Client: A tyrosine on one of the target's strands lies against both a helix and the sheet of my 80-residue minibinder. The target is a VRR-NUC domain protein from Bacillota.

The target sequence is: MVEQEKKVEKAMVRMLWNLGCESYKFVSPNCRGVPDRLFITEEGKVFFAELKTIKGRLSSLQENQIKKLKALKQEVYVIYGMEGVRKFVEDFQNNRLSGTEYR

My starting design is: MSEEERARKAVRAVANMFKEMYPDAESSTRVEDGTFVIEVVRPGAPPSEPETIAPESEFGTLYVDLKDGRAVISYEVKKQ

This is the structural model for those sequences.
């Protein structure tokens, strides 16, 4: 399971890199439950992503942080498994990103 | 894109994100030891020394320190 989550993360990072997005791990020492990574588009916009296996679930801390970030007008997505990555990338390429979860 | 241009883009993107979160924040820029740094501070935030924990990436380390209503944002390009 841990190996599968890292595989999902690596795929997301690589696929979006090929589309011009840079990615960094996001660390906030005073905030628990923040999303795993942020992405920076070619246009200079930032979005956050939490990568999960297909069986993964958000903790209550993660749910709260996502809600706070969205209330602060940030784009935050939760992506489950390799299918979630494929759907996300398709919507990203076609400017159709919506909602929060991609499965 | 040069490493310097990449660093400036990353720091500006994160600074803009922080301004979107807190539109009343004031920003300033400086150069420390050849590193481009942007500081974004909410009104009333106390002066503080930043404490940064940022994991490395393949291209460098993005430092973001969020403390007491301020963000200090810098990007250190990975040597070699």
């Amino acid at each position: 399971m841990v190996e599968q989550e890292k595989k999902v993360e690596k795929a997301m990072v690589r696929m979006l890199w090929n589309l011009g997005c840079e990615s960094y791990k996001f660390v906030s020492p005073n905030c628990r439950g923040v999303p795993d990574r942020l992405f920076i588009t070619e246009e200079g916009k930032v979005f956050f992503a939490e990568l999960k296996t297909i069986k993964g679930r958000l903790s209550s801390l993660q749910e709260n942080q996502i809600k706070k970030l969205k209330a602060l007008k940030q784009e935050v997505y939760v992506i489950y498994g390799m299918e979630g990555v494929r759907k996300f990338v398709e919507d990203f390429q076609n400017n159709r990103l919506s909602g929060t979860e991609y499965r | 894109m040069s490493e310097e241009e990449r660093a400036r883009k990353a720091v500006r993107a994160v600074a803009n994100m922080f301004k979107e979160m807190y539109p009343d924040a004031e920003s300033s820029t400086r150069v420390e030891d050849g590193t481009f740094v942007i500081e974004v501070v909410r009104p009333g935030a106390p002066p503080s020394e930043p404490e940064t924990i940022a994991p490395e990436s393949e291209f460098g380390t993005l430092y973001v320190d969020l403390k007491d209503g301020r963000a200090v944002i810098s990007y250190e390009v990975k040597k070699q």

Consultant: That is the target's Y24, met by the binder's A10, L62 and Y75. The binder's first helix supplies most of the other contacts. All structures and binding effects here are computed, and none of these binders has been made or tested.

Client: Is binding predicted to be tighter or looser after M21I in the binder?

Consultant: Looser. M21, at the end of the first helix, rests against the target's L72 and Q74. Isoleucine leaves the binder without a reliable placement, so its contacts are unknown. Branching near the backbone may suit this spot less than methionine's flexible chain.

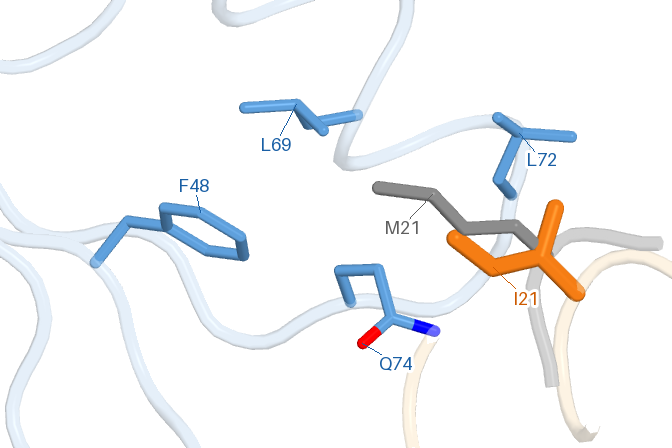
M21I beside target F48, L69, L72 and Q74, with the old side chain gray, the new one orange and target residues blue. Only one of the repeated predictions is pictured each time, with dashes for its possible hydrogen bonds; the discussion ignores those that don't recur across predictions.

Client: What is your verdict on Y22Q: help, hindrance or neither?

Consultant: A predicted hindrance. The binder's Y22, in the loop after that helix, covers target L72. With glutamine the docking becomes uncertain, perhaps because a polar amide is a poorer partner for leucine than a ring is.

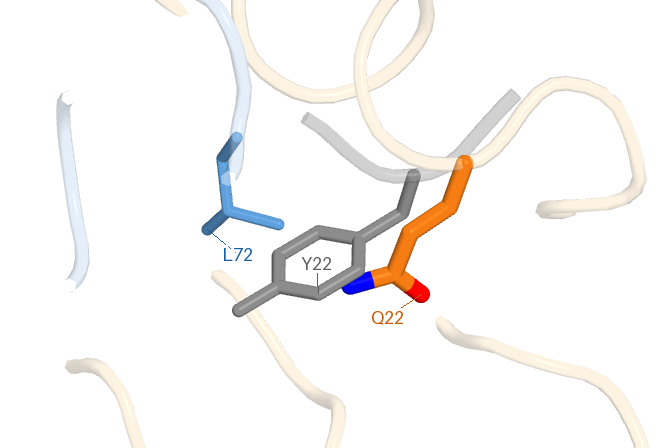
Y22Q near target L72.

Client: Would M17L strengthen the binder's grip?

Consultant: No, the modelled grip weakens. The binder's M17 extends from the first helix to target V46 and F48, a hydrophobic patch on the sheet. Leucine is also hydrophobic, yet yields no dependable complex, which suggests that shape or reach matters.

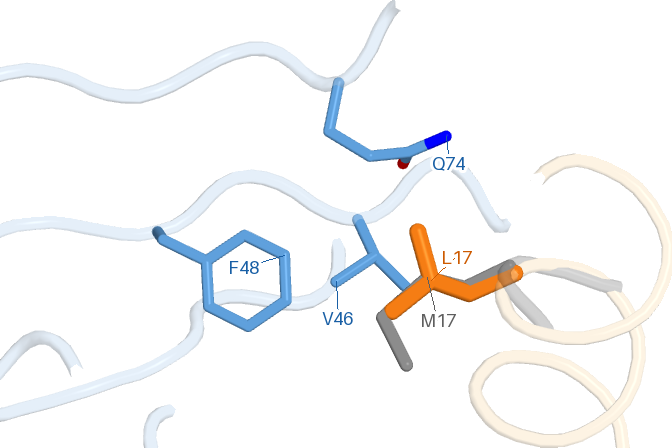
M17L with target V46, F48 and Q74.

Client: Would M17I be preferred over the incumbent, the best design so far?

Consultant: No, the incumbent, still the starting design, is expected to bind better. Isoleucine also leaves the binding mode unresolved. Like leucine, it is branched and shorter than methionine, and may fit less well against target V46 and F48.

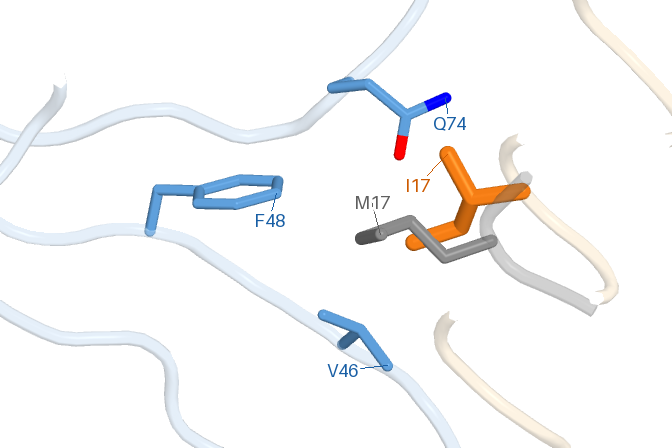
M17I with target V46, F48 and Q74.

Client: Is the M21R variant predicted to bind more strongly?

Consultant: No, it appears to bind more weakly, and no trustworthy arrangement emerges. Arginine has the length, but brings a charge to where methionine meets the target's nonpolar L72, a plausible mismatch.

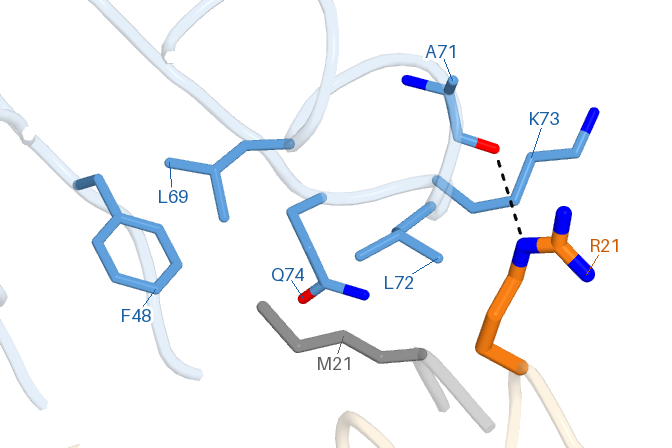
M21R among target residues including L72, K73 and Q74.

Client: Does Y22K bind more tightly than the incumbent?

Consultant: No, predicted binding is weaker, and the binder's position is again in doubt. Both lysine and glutamine remove the ring that lies on target L72, although that ring could also be supporting the binder's own loop.

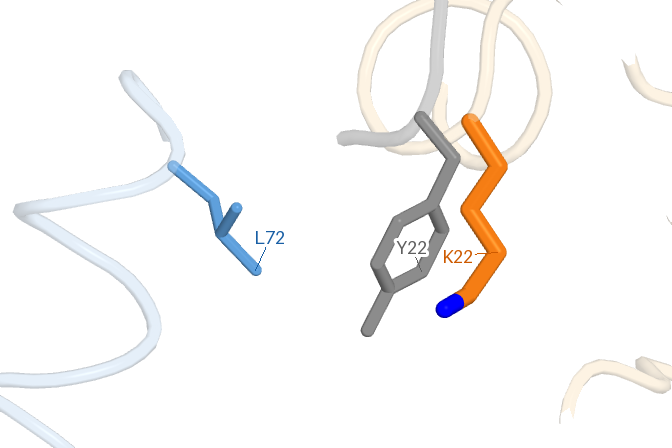
Y22K near target L72.

Client: Tighter or looser after A13H?

Consultant: Looser, by prediction. The binder's A13, midway along the first helix, sets its methyl against target I40. Histidine gives no credible docking, possibly because its ring needs more room than this close approach allows.

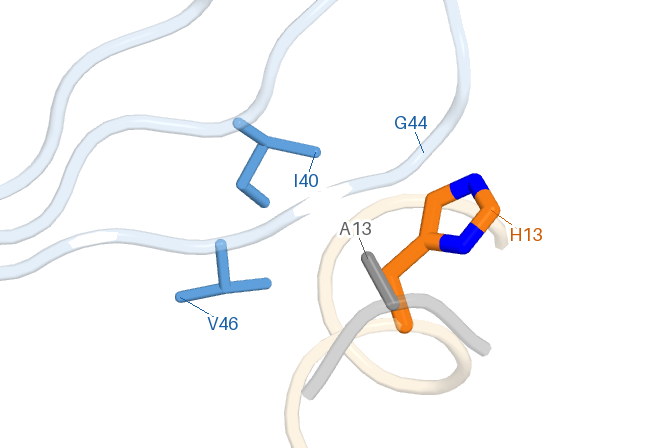
A13H facing target I40, G44 and V46.

Client: Does M21Y help, hinder or do neither?

Consultant: It is expected to hinder, and the complex is too uncertain to show new contacts. A broad, rigid ring may be unable to follow methionine's path between target L72 and Q74.

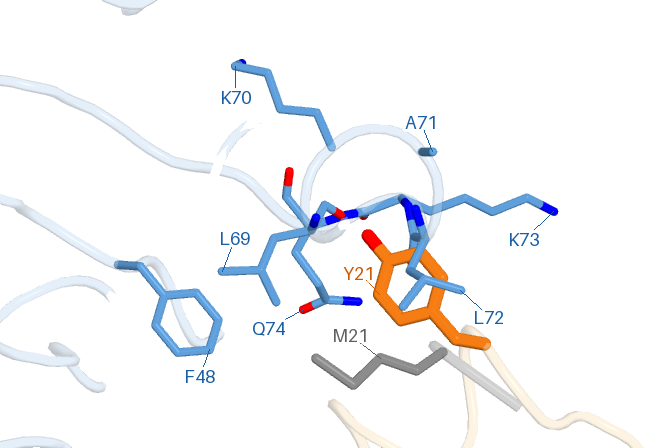
M21Y, laid onto the earlier design's pose, near target F48, L69, L72 and Q74.

Client: Would A10L strengthen the grip?

Consultant: No, it weakens the computed grip. A10, in the binder's first helix, touches target Y24. With leucine the binder finds no convincing seat. A bulky, purely nonpolar group may be unwelcome near that tyrosine's hydroxyl and the acidic target E22.

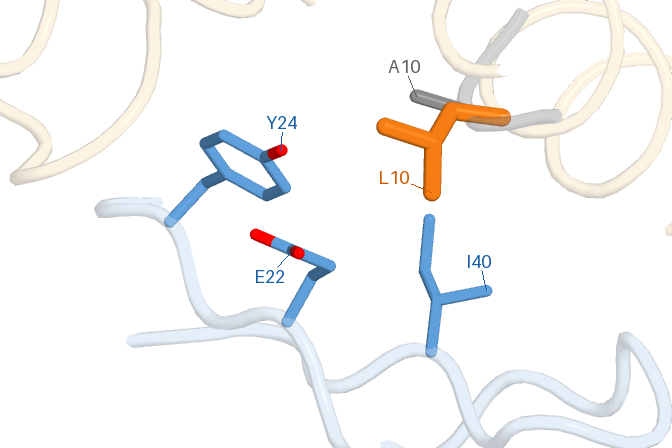
A10L with target E22, Y24 and I40.

Client: Would you prefer A13L to the incumbent?

Consultant: No, the predictions favor the incumbent and leave this variant's orientation unclear. Leucine should suit target I40 chemically, so its loss, alongside histidine's, points to limited space.

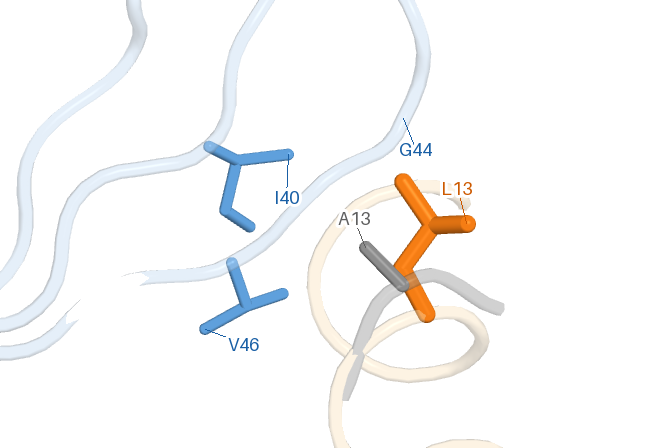
A13L facing target I40, G44 and V46.

Client: Is R6F predicted to bind more strongly?

Consultant: No, more weakly. R6, early in the binder's first helix, forms a salt bridge with target E22. Phenylalanine cannot pair with that charge, a likely cost, although the resulting complex is too doubtful to inspect.

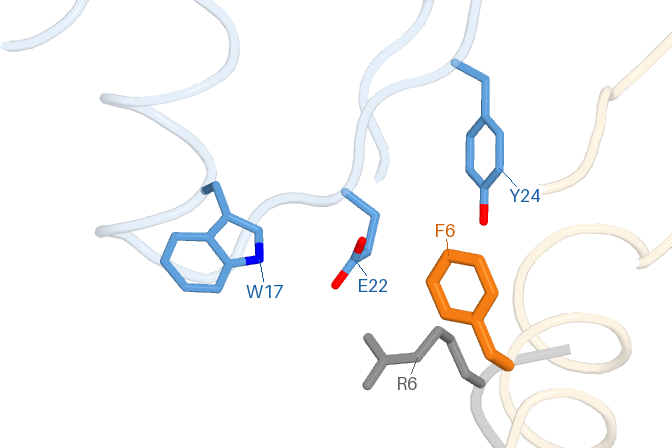
R6F near target W17, E22 and Y24.

Client: Does M17Y bind more tightly than the incumbent?

Consultant: No, modelled binding is weaker, with no settled placement. Tyrosine joins leucine and isoleucine in falling short at this position, so target V46 and F48 seem to favor a slender, adaptable side chain.

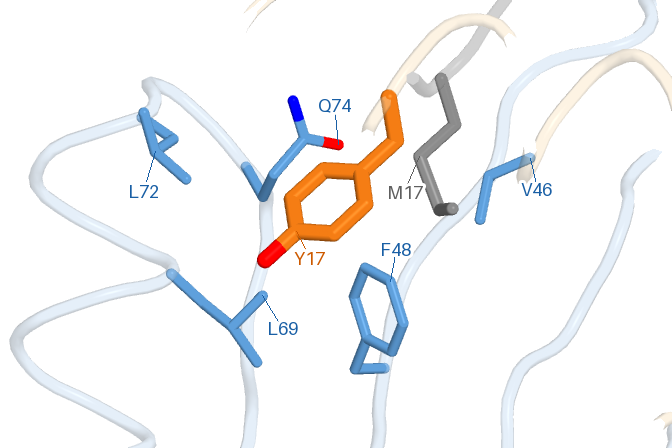
M17Y among target V46, F48, L69, L72 and Q74.

Client: Tighter or looser after T29S?

Consultant: Far tighter in the prediction, and this variant becomes the incumbent. Position 29, on the binder's first strand, has no consistent target contact as either threonine or serine. Yet the binder shifts: its P55 meets target F26, its E56 makes a backbone-to-backbone hydrogen bond with target K25, and its Y22 leaves target L72. The effect looks indirect, and the contacts don't explain why removing a methyl group causes it.

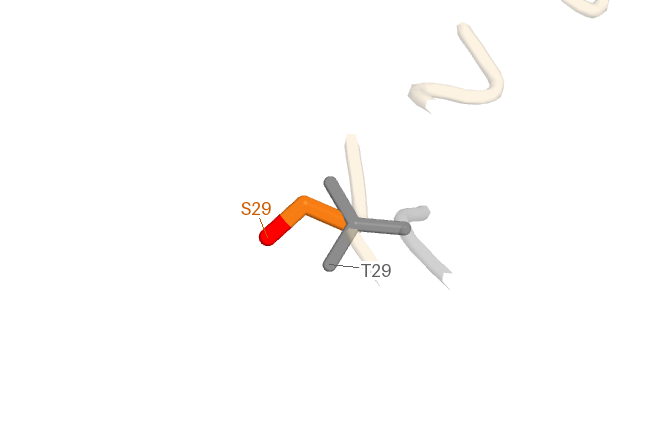
T29S, with no target residue close enough to be drawn.

Client: What is your verdict on adding A10N?

Consultant: A large predicted help, so it is carried forward with T29S. Where alanine only touches target Y24, asparagine hydrogen-bonds to target E22 and Y24 and nestles against Y24 and I40. The binder's Y22 also returns to target L72. Asparagine is close to leucine in size, so its polar amide probably makes the difference, though the leucine trial lacks T29S and the comparison is imperfect.

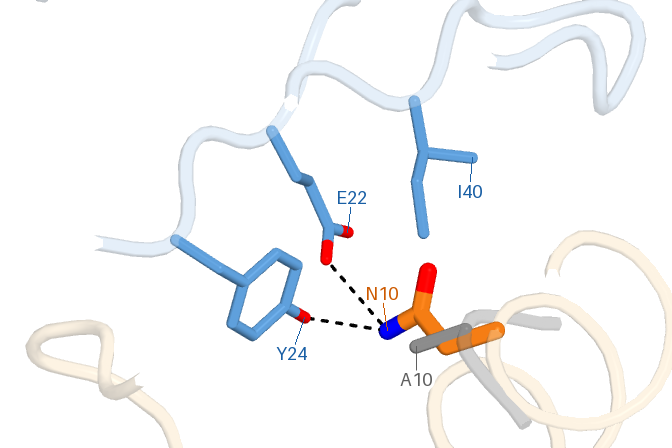
A10N with target E22, Y24 and I40.

Client: Would M21L strengthen the grip of this incumbent?

Consultant: No, the expected grip is much weaker. Leucine still meets target L72 and Q74, but the binder's Y22 loses L72 and its Y75 loses a hydrogen bond to target Y24. Those changes may not account for so large a drop. Every replacement tried for M21 fares worse, suggesting that methionine's particular shape matters.

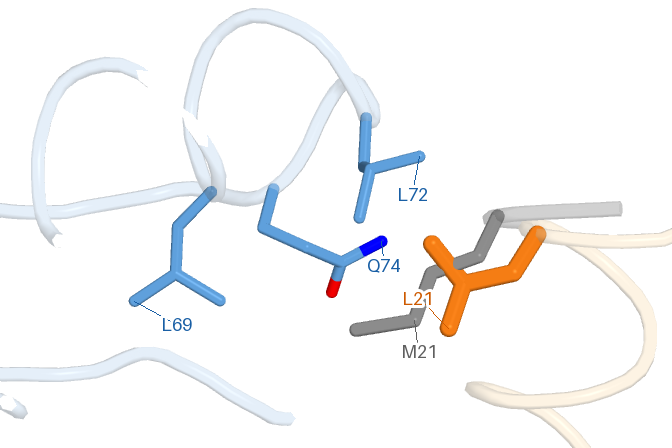
M21L beside target L69, L72 and Q74.

Client: Would P55V be preferred over the incumbent?

Consultant: No, their predicted binding is about the same, and proline stays. In this binder loop, proline lies on target Y24 and F26. Valine keeps those contacts and adds target K25. The binder's A54 gains a backbone hydrogen bond with target V27, while its Y75 loses the bond to Y24. The gains and the loss may cancel.

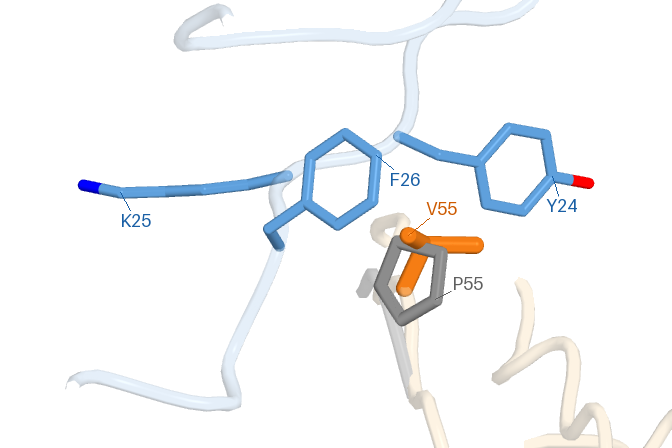
P55V with target Y24, K25 and F26.

Client: Is F59L predicted to bind more strongly?

Consultant: No, it appears to bind far more weakly. F59, in the same binder loop, sits against W17 on a target helix, whereas leucine only grazes target E22. The binder moves, losing P55's contact with target F26 and Y75's hydrogen bond to target Y24. The meeting of aromatic rings probably anchors this loop.

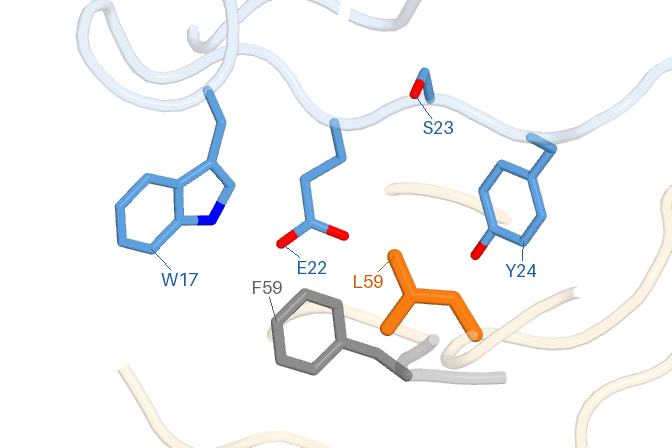
F59L near target W17, E22, S23 and Y24.

Client: Which design comes out best overall?

Consultant: The one carrying the substitutions T29S and A10N. It is predicted to bind far better than the starting design, with a confidently modelled interface.

Its sequence is: MSEEERARKNVRAVANMFKEMYPDAESSSRVEDGTFVIEVVRPGAPPSEPETIAPESEFGTLYVDLKDGRAVISYEVKKQ

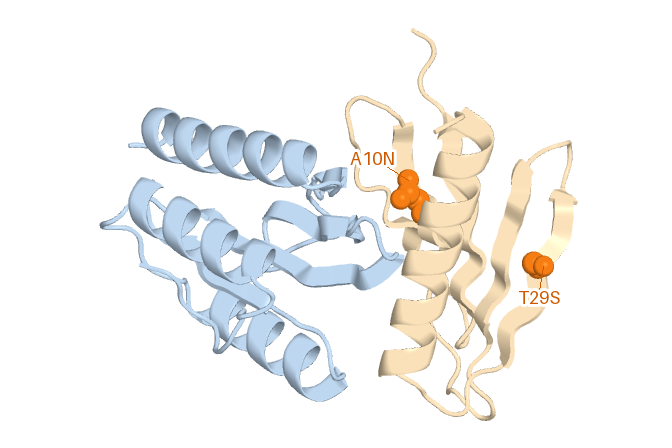
The whole final complex, with the target pale blue, the binder pale orange and the side chains that differ from the start as orange spheres.

Client: What does this target want from a binder?

Consultant: The predictions favor an interface built around target Y24 and E22. The binder's N10 offers an amide that hydrogen-bonds to both, R6 pairs its charge with E22, and L62 and Y75 flank Y24. Further along the binder's helix, they favor a small residue at 13 against target I40, methionine at 17 for target V46 and F48, and methionine at 21 with tyrosine at 22 for target L72.

On the other side, they favor an aromatic ring at binder 59 for target W17, and proline or valine at 55 over target Y24 and F26. Serine at binder 29 is preferred to threonine despite lying outside the interface.

They disfavor bulk at binder 13, nonpolar replacements at 6 and 10, glutamine or lysine at 22, and leucine at 59. They also disfavor every replacement tried for the methionines at 17 and 21, even one as conservative as leucine.